# A helical minibinder against a bacterial response regulator

## The starting interface

The starting design was a 91-residue minibinder that laid three helices against its target, a bacterial response regulator.

Target sequence: MKQDEHCPEIMVVDDDPDTLAILVRYIRREGFTAVEASSGTECLSLAKQHLPDVILLDLMMPEMDGFAVCRALKVDSGTAEIPVIMLTARDDVEARAQGMELGVSDFIAKPIVRREVVERIHAQLEMLATDRANFATLDQLSRRNPNGSKKA

Starting binder sequence: MSRYERLYRLAFKLEFAASEVDPEAARLAFRMRRLARRFIRYRRENGGKPSPEATEFFLALFRAYLKEFMRYVDEKNLDFSEIVREIRRLL

Predicted starting complex, target first:
């Protein structure tokens, strides 16, 4: 595509190198830029550096699992608004509920299917552009006049 | 429970119900839940009521997101009318 002036950057976080390779291939096939992280710690460091547009985050990782990563991303104002799509086991209702509470944007059930991954990334990118502008306006209105200039 | 906490919980309920039948419907409901969560957090962190302008903008935006959700689910013949009606009573 000769006119990609703003190429979305998608981070993939998984400790399994085979899964990383598969997801990177899907992402690059769509014309996106891929950033890889093989651990939760690497994800947090690279997310601050790259400010990716979307993060695909595996839940089951050694030492720092996907919940801990998501929590850390969401408490940091610099990364809190990056949509996180969590990769979970099929029918893990409890993991999905916990992720929703932490602010996870979407879920992909394993096994990984290219069409599902691509569709969910596109959906997040579309919502991101609209939501960022609206949330910025809300924040400005909320801070600008909490007590107002009502009489002294 | 405040009006906005009720909206958050209803949006959560809507998102969860939608996630069982249609991923796109769930994503549209998520937008409403995220908006409500953001507004509730701001109210709490600043120790007071947001300005009337911020509240009016929040409600207008929440209604717009709900309208988009309804347009999609109506096209797909998905029925969430019970939860949506509860949301509308608060708007």
């Amino acid at each position: 595509m000769k006119q990609d002036e703003h190429c979305p950057e998608i981070m993939v976080v998984d400790d399994d190198p085979d899964t990383l390779a598969i997801l990177v291939r899907y992402i690059r096939r769509e014309g996106f830029t891929a950033v890889e992280a093989s651990s939760g710690t690497e994800c947090l460091s690279l997310a601050k550096q790259h400010l990716p547009d979307v993060i695909l985050l595996d839940l089951m990782m050694p030492e720092m699992d996907g919940f801990a990563v998501c929590r850390a991303l969401k408490v940091d104002s610099g990364t809190a608004e990056i949509p996180v799509i969590m990769l979970t086991a099929r029918d893990d209702v409890e993991a999905r509920a916990q992720g929703m509470e932490l602010g996870v944007s979407d879920f992909i059930a394993k096994p990984i299917v290219r069409r599902e991954v691509v569709e969910r990334i596109h959906a997040q990118l579309e919502m991101l552009a609209t939501d960022r502008a609206n949330f910025a306006t809300l924040d400005q209105l909320s801070r600008r006049n909490p007590n107002g200039s009502k009489k002294a | 429970m405040s009006r906005y906490e009720r909206l958050y919980r209803l949006a959560f309920k809507l998102e969860f119900a939608a996630s069982e039948v249609d991923p796109e419907a769930a994503r549209l409901a998520f937008r409403m839940r995220r908006l409500a969560r953001r507004f509730i957090r701001y109210r709490r962190e600043n120790g007071g009521k947001p300005s009337p302008e911020a509240t009016e903008f929040f409600l207008a935006l929440f209604r717009a997101y709900l309208k988009e959700f309804m347009r999609y689910v109506d096209e797909k013949n998905l029925d969430f009318s019970e939860i949506v009606r509860e949301i509308r009573r608060l708007l």

Binder helix 1 gathered Phe12, Glu15 and Phe16 around target Met100. Helix 2 ran across the site, pairing Arg31 and Arg34 with target Asp131 and Arg38 with target Glu81. Its far end joined helix 3 and the connecting loop in enclosing the target's C-terminal helix, from Asn134 to Ser142.

Nothing was measured in the laboratory: all structures and outcomes were computed predictions. Each round mutated the best design so far, called the parent.

## Contacts along the binder's first two helices

Round 1 combined L35V and F39T, and predicted affinity fell. In the parent, binder Leu35 had rested on target Phe135, and binder Phe39 on target Leu138. The variant could not be placed reliably on the target. Shorter, β-branched side chains may have covered these hydrophobic residues poorly and also weakened the binder's helix.

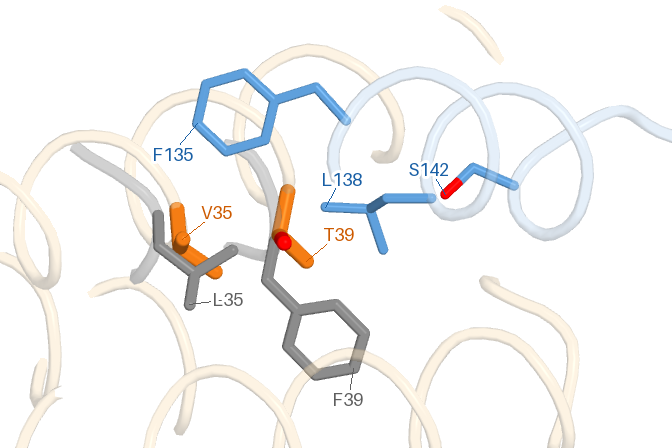
L35V and F39T near target Phe135, Leu138 and Ser142, with old side chains in gray, new ones in orange and target residues in blue. In every panel, a dashed line is a polar contact in that particular model; the text goes by what most predictions agree on, which may be fewer bonds.

With F12L and F58N in round 2, the modelled interface deteriorated. Binder Phe12 had lain against target Met100, whereas binder Phe58 only grazed target Leu138. No dependable binding geometry emerged. A polar asparagine at position 58 might have disturbed the binder's own packing, but neither mutation was tested alone.

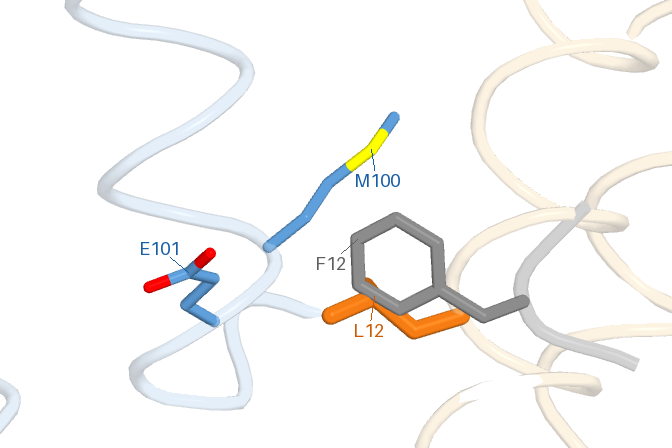
F12L beside target Met100 and Glu101.

Round 3 introduced Y8V, F30N and E53K, and computed binding went down. Binder Phe30 had sat against target Ser105, while binder Tyr8 and Glu53 had only marginal contact with target Glu101 and Leu141, respectively. Loss of aromatic bulk was a plausible cause, although the variant's placement was too uncertain to show new contacts.

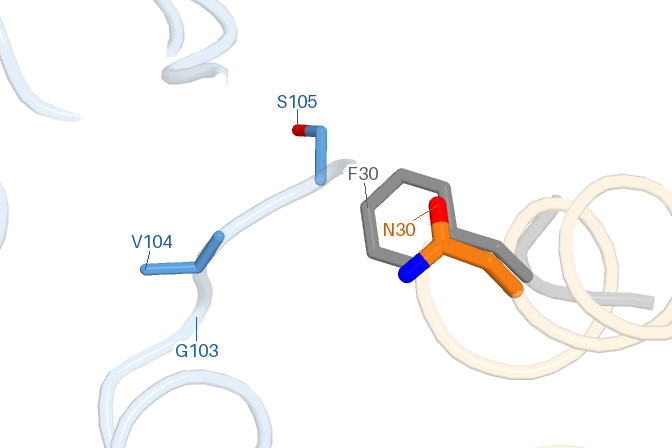
F30N beside target Gly103, Val104 and Ser105.

The round 4 set, S19E, R33Y and K49R, was predicted to be damaging. Binder Ser19 had hydrogen-bonded to target Arg96, binder Arg33 had bonded to the backbone of target Met100, and binder Lys49 had just reached target Pro146. Tyrosine may have been unable to reproduce the backbone bond, but without a trustworthy model of the complex this remained conjecture. The starting design was still the parent.

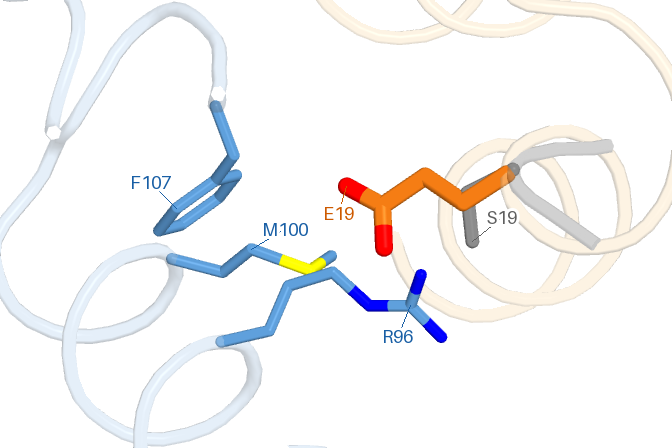
S19E, with the variant superimposed on the parent's pose, near target Arg96, Met100 and Phe107.

## The loop and helix end facing target Ser142

In round 5, P50V alone made predicted affinity rise sharply, and the variant became the parent. Valine, like proline before it, only brushed target Ser142, so its own contact explained little. Nearby, the backbone of binder Ser51 gained a hydrogen bond to that serine, and binder Phe39 met target Phe135, although binder Arg31 and Tyr65 lost their bonds to target Asp131. Removing proline's backbone constraint probably let the loop settle more favorably.

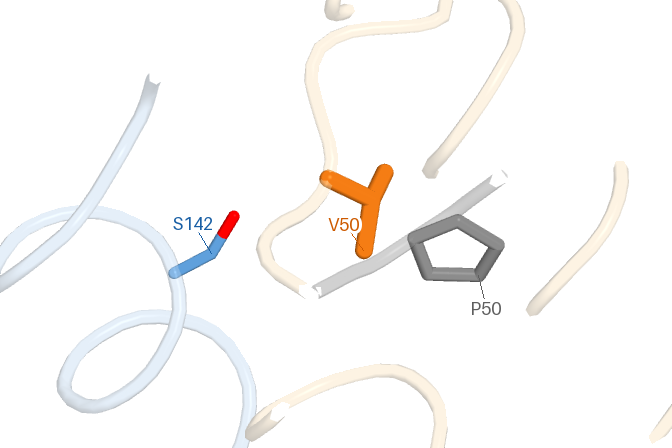
P50V beside target Ser142.

Round 6 tested Y42F, and predicted affinity was lower. In the parent, binder Tyr42 lay against target Leu138, Asp139 and Ser142 and hydrogen-bonded to the aspartate. Phenylalanine kept the packing and even reached target Phe135, but could not make the bond. Binder Ser51 also lost its hold on target Ser142. The hydroxyl thus appeared to help anchor this end of the interface.

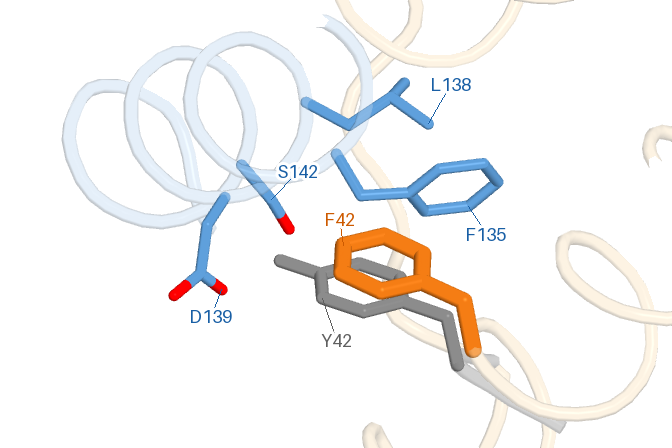
Y42F among target Phe135, Leu138, Asp139 and Ser142.

When round 7 paired R27Y with Y42R, the modelled interface deteriorated greatly. Binder Arg27 had been close to the like-charged target Arg120; tyrosine removed that repulsion but only skimmed target Ala123 and Leu128. Binder Arg42 formed a salt bridge with target Asp139 while giving up contact with target Leu138. The binder shifted, and its Arg38 parted from target Glu81. A polar link to Asp139 seemed insufficient to offset these losses, though either mutation could have been responsible.

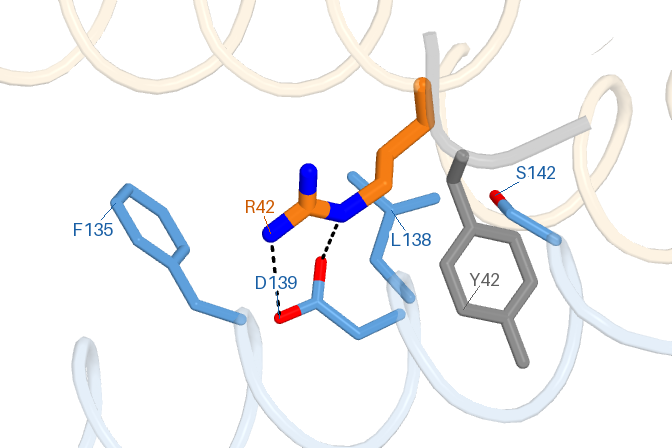
Y42R among target Phe135, Leu138, Asp139 and Ser142.

## The central surface and the target's C-terminal helix

Round 8 brought E15Q and F30Y, and computed binding went up, so both were carried forward. Each preserved its predecessor's packing: binder Gln15 against target Met100, and binder Tyr30 against target Ser105 and Met127. Elsewhere, salt bridges appeared between binder Arg27 and target Asp106, and between binder Arg38 and target Asp131. A neutral amide may have suited the methionine better than a charge, and tyrosine may have suited a partly polar surface, but their contributions could not be separated.

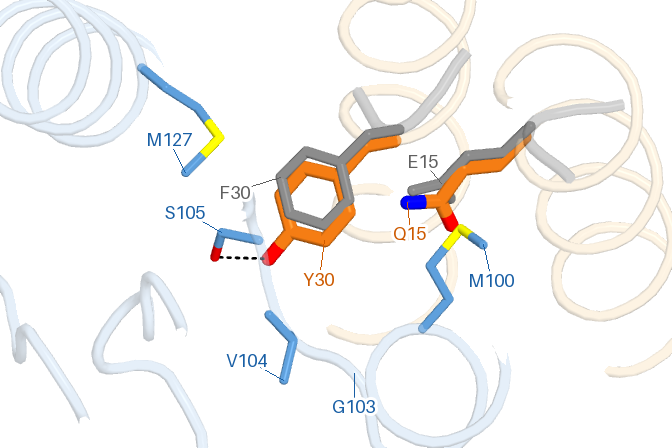
F30Y and E15Q with target Met100, Ser105, Met127 and neighboring residues.

Y42F returned alongside F57L in round 9, and predicted affinity fell steeply. Binder position 42 again lost its hydrogen bond to target Asp139, and this time also its contact with target Ser142. Binder Phe57 had spanned target Asn134, Thr137, Leu138 and Leu141, whereas leucine no longer reached Asn134. The drop exceeded that for Y42F alone, suggesting that the ring at 57 mattered, although the parents differed.

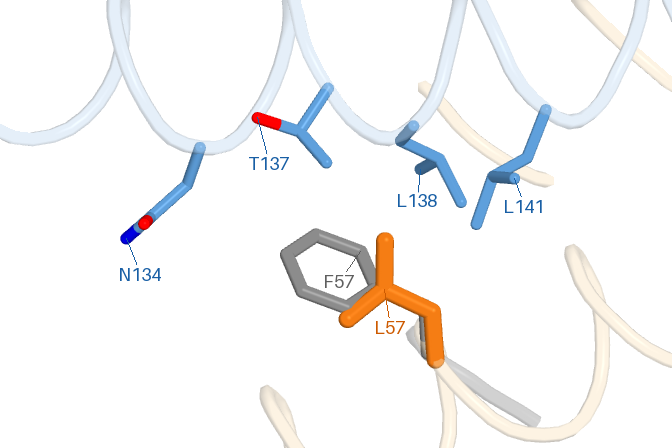
F57L facing target Asn134, Thr137, Leu138 and Leu141.

Round 10, comprising R38I and K49S, was predicted to be severely damaging. Binder Arg38 had bridged target Glu81 and Asp131 while leaning on target Phe135. Isoleucine touched Asp131 and Phe135 but could pair with neither acid, and the binder moved. Binder Ser49 lost only the lysine's faint contacts with target Ser142 and Asn147, making removal of the arginine the likelier cause.

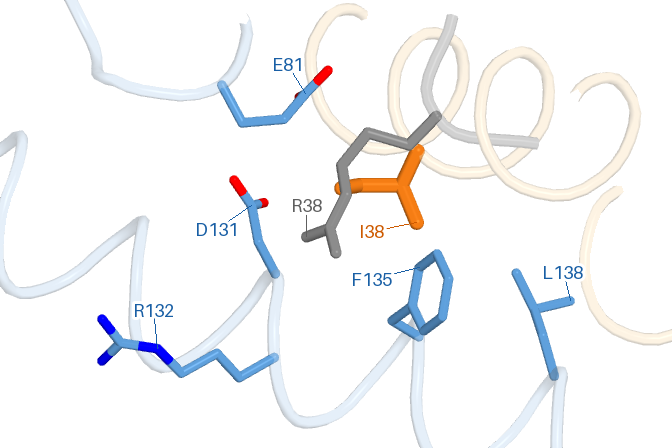
R38I amid target Glu81, Asp131, Arg132, Phe135 and Leu138.

Computed binding also went far down with R31K and F39G in round 11. Binder Lys31 engaged target Met127 more fully than arginine had, but glycine at binder position 39 abandoned target Leu138. The salt bridges gained in round 8 disappeared too. Glycine plausibly both left a hydrophobic gap and loosened helix 2, though its effect was not isolated. The round 8 design remained the parent.

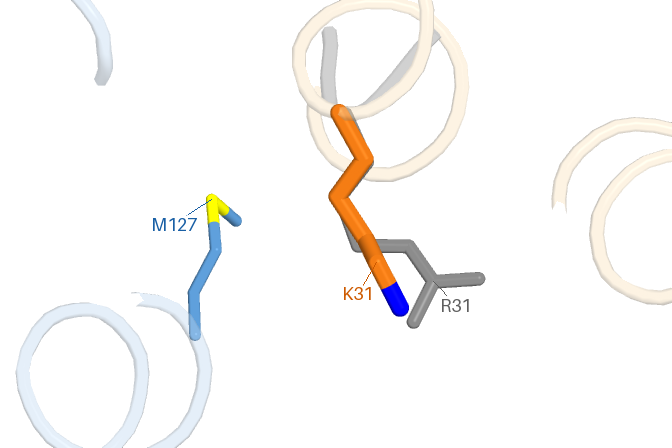
R31K next to target Met127.

## The patch around target Arg96 and Met100

In round 12, F12L and S19D together gave higher predicted affinity and were retained. Binder Phe12 had covered target Met100 and Glu101, whereas leucine made only light contact with Glu101. Binder Asp19 kept serine's contact with Met100 and added a salt bridge to target Arg96; farther away, binder Pro52 met target Gly148. The charge pair offered one possible, unproven explanation. Since F12L had also featured in round 2, its company or its parent evidently mattered.

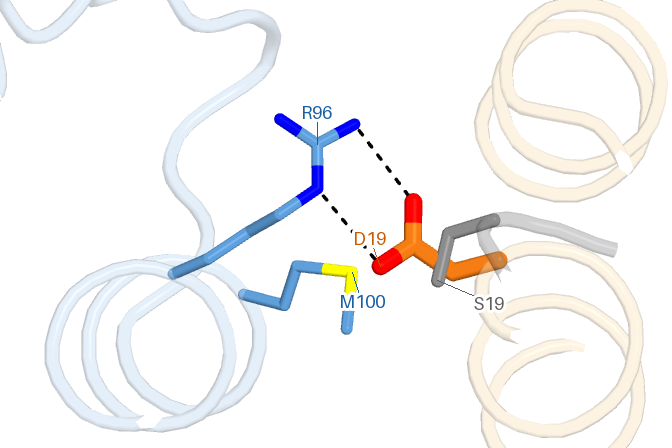
S19D beside target Arg96 and Met100.

Round 13 combined F16I, R33K and E45D; the modelled interface improved, and this variant became the parent. Binder Ile16 lost phenylalanine's contact with target Ala97 but stayed on target Met100 and Glu101, where binder Leu12 now also settled. Binder Lys33 kept arginine's hydrogen bond to the Met100 backbone but not that to Glu101. Binder position 45 had no lasting target contact before or after. Closer nesting of the aliphatic side chains may have helped, but no single mutation could be credited.

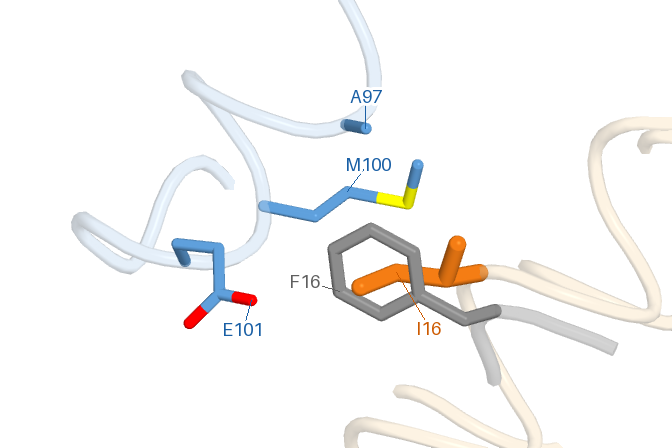
F16I against target Ala97, Met100 and Glu101.

After K33V and R43P in round 14, predicted affinity fell. Binder Val33 had no side-chain donor for the backbone of target Met100 and lost contact altogether, while binder Pro43 gave up arginine's glancing contact with target Ala152. The binder changed position. The missing hydrogen bond, distortion of helix 2 by proline, or both could have accounted for the decline.

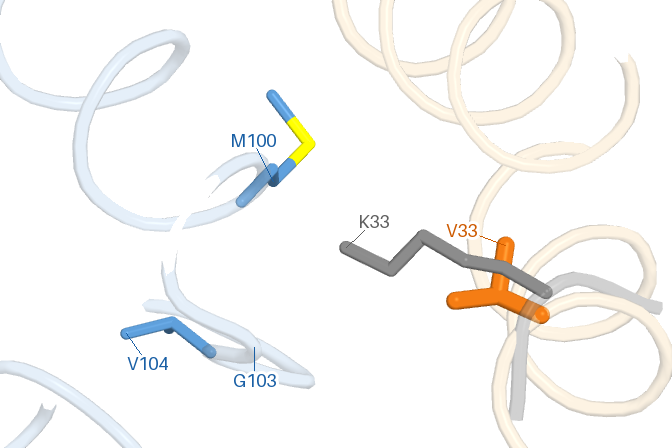
K33V near target Met100, Gly103 and Val104.

D19N, in round 15, was predicted to be tolerated, with essentially no change, and the parent was kept. Binder Asn19 remained against target Met100 but lost the salt bridge to target Arg96, which paired with binder Glu20 instead. A charge at position 19 therefore seemed dispensable here, perhaps because its neighbor could substitute.

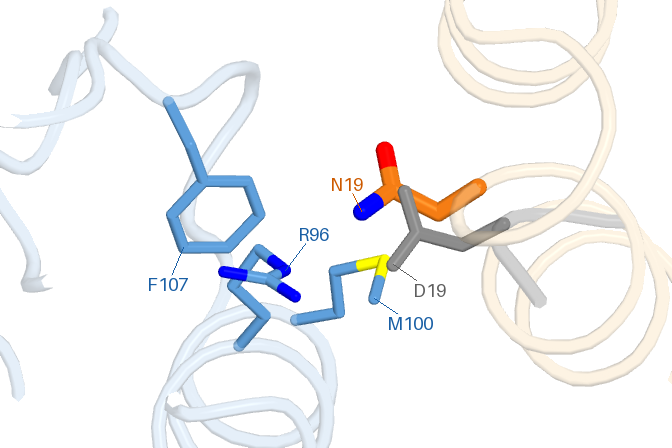
D19N near target Arg96, Met100 and Phe107.

## The interface as a whole

The best design overall came from round 13 and carried F12L, E15Q, F16I, S19D, F30Y, R33K, E45D and P50V. Its predicted affinity was far higher than that of the starting design, and its interface was modelled with confidence.

Final binder sequence: MSRYERLYRLALKLQIAADEVDPEAARLAYRMKRLARRFIRYRRDNGGKVSPEATEFFLALFRAYLKEFMRYVDEKNLDFSEIVREIRRLL

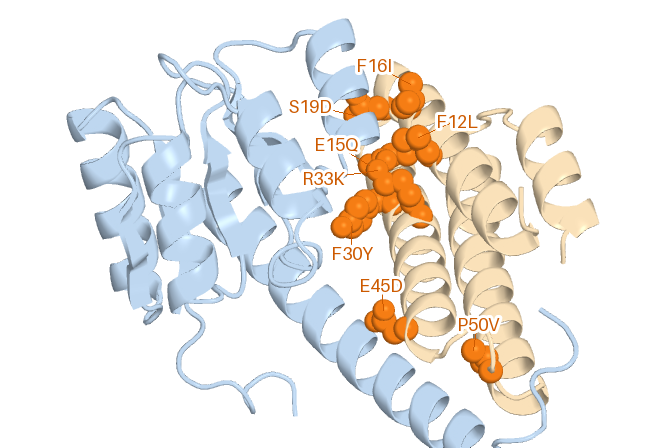
The whole final complex, with the target in pale blue, the binder in pale orange and side chains that differ from the start as orange spheres.

Along the target's C-terminal helix, the predictions favored substantial hydrophobic side chains, with binder Leu35, Phe39 and Phe57 covering target Phe135, Leu138 and Leu141. The clearest evidence, from single mutations, supported tyrosine at binder position 42, supplying both a ring and a hydrogen bond to target Asp139, and valine rather than proline at loop position 50.

The remaining preferences rested mostly on grouped mutations. Centrally, the predictions favored long cationic side chains, with binder Arg38 between target Glu81 and Asp131 and binder Arg27 beside target Asp106, plus an aromatic residue at binder position 30. Around target Met100, they favored a binder with aliphatic residues at 12 and 16, a neutral amide at 15, aspartate or asparagine at 19, and a flexible hydrogen-bond donor at 33. They argued against shrinking the hydrophobic cover of the C-terminal helix, putting nonpolar residues at binder positions 33 or 38, and introducing glycine or proline into helix 2.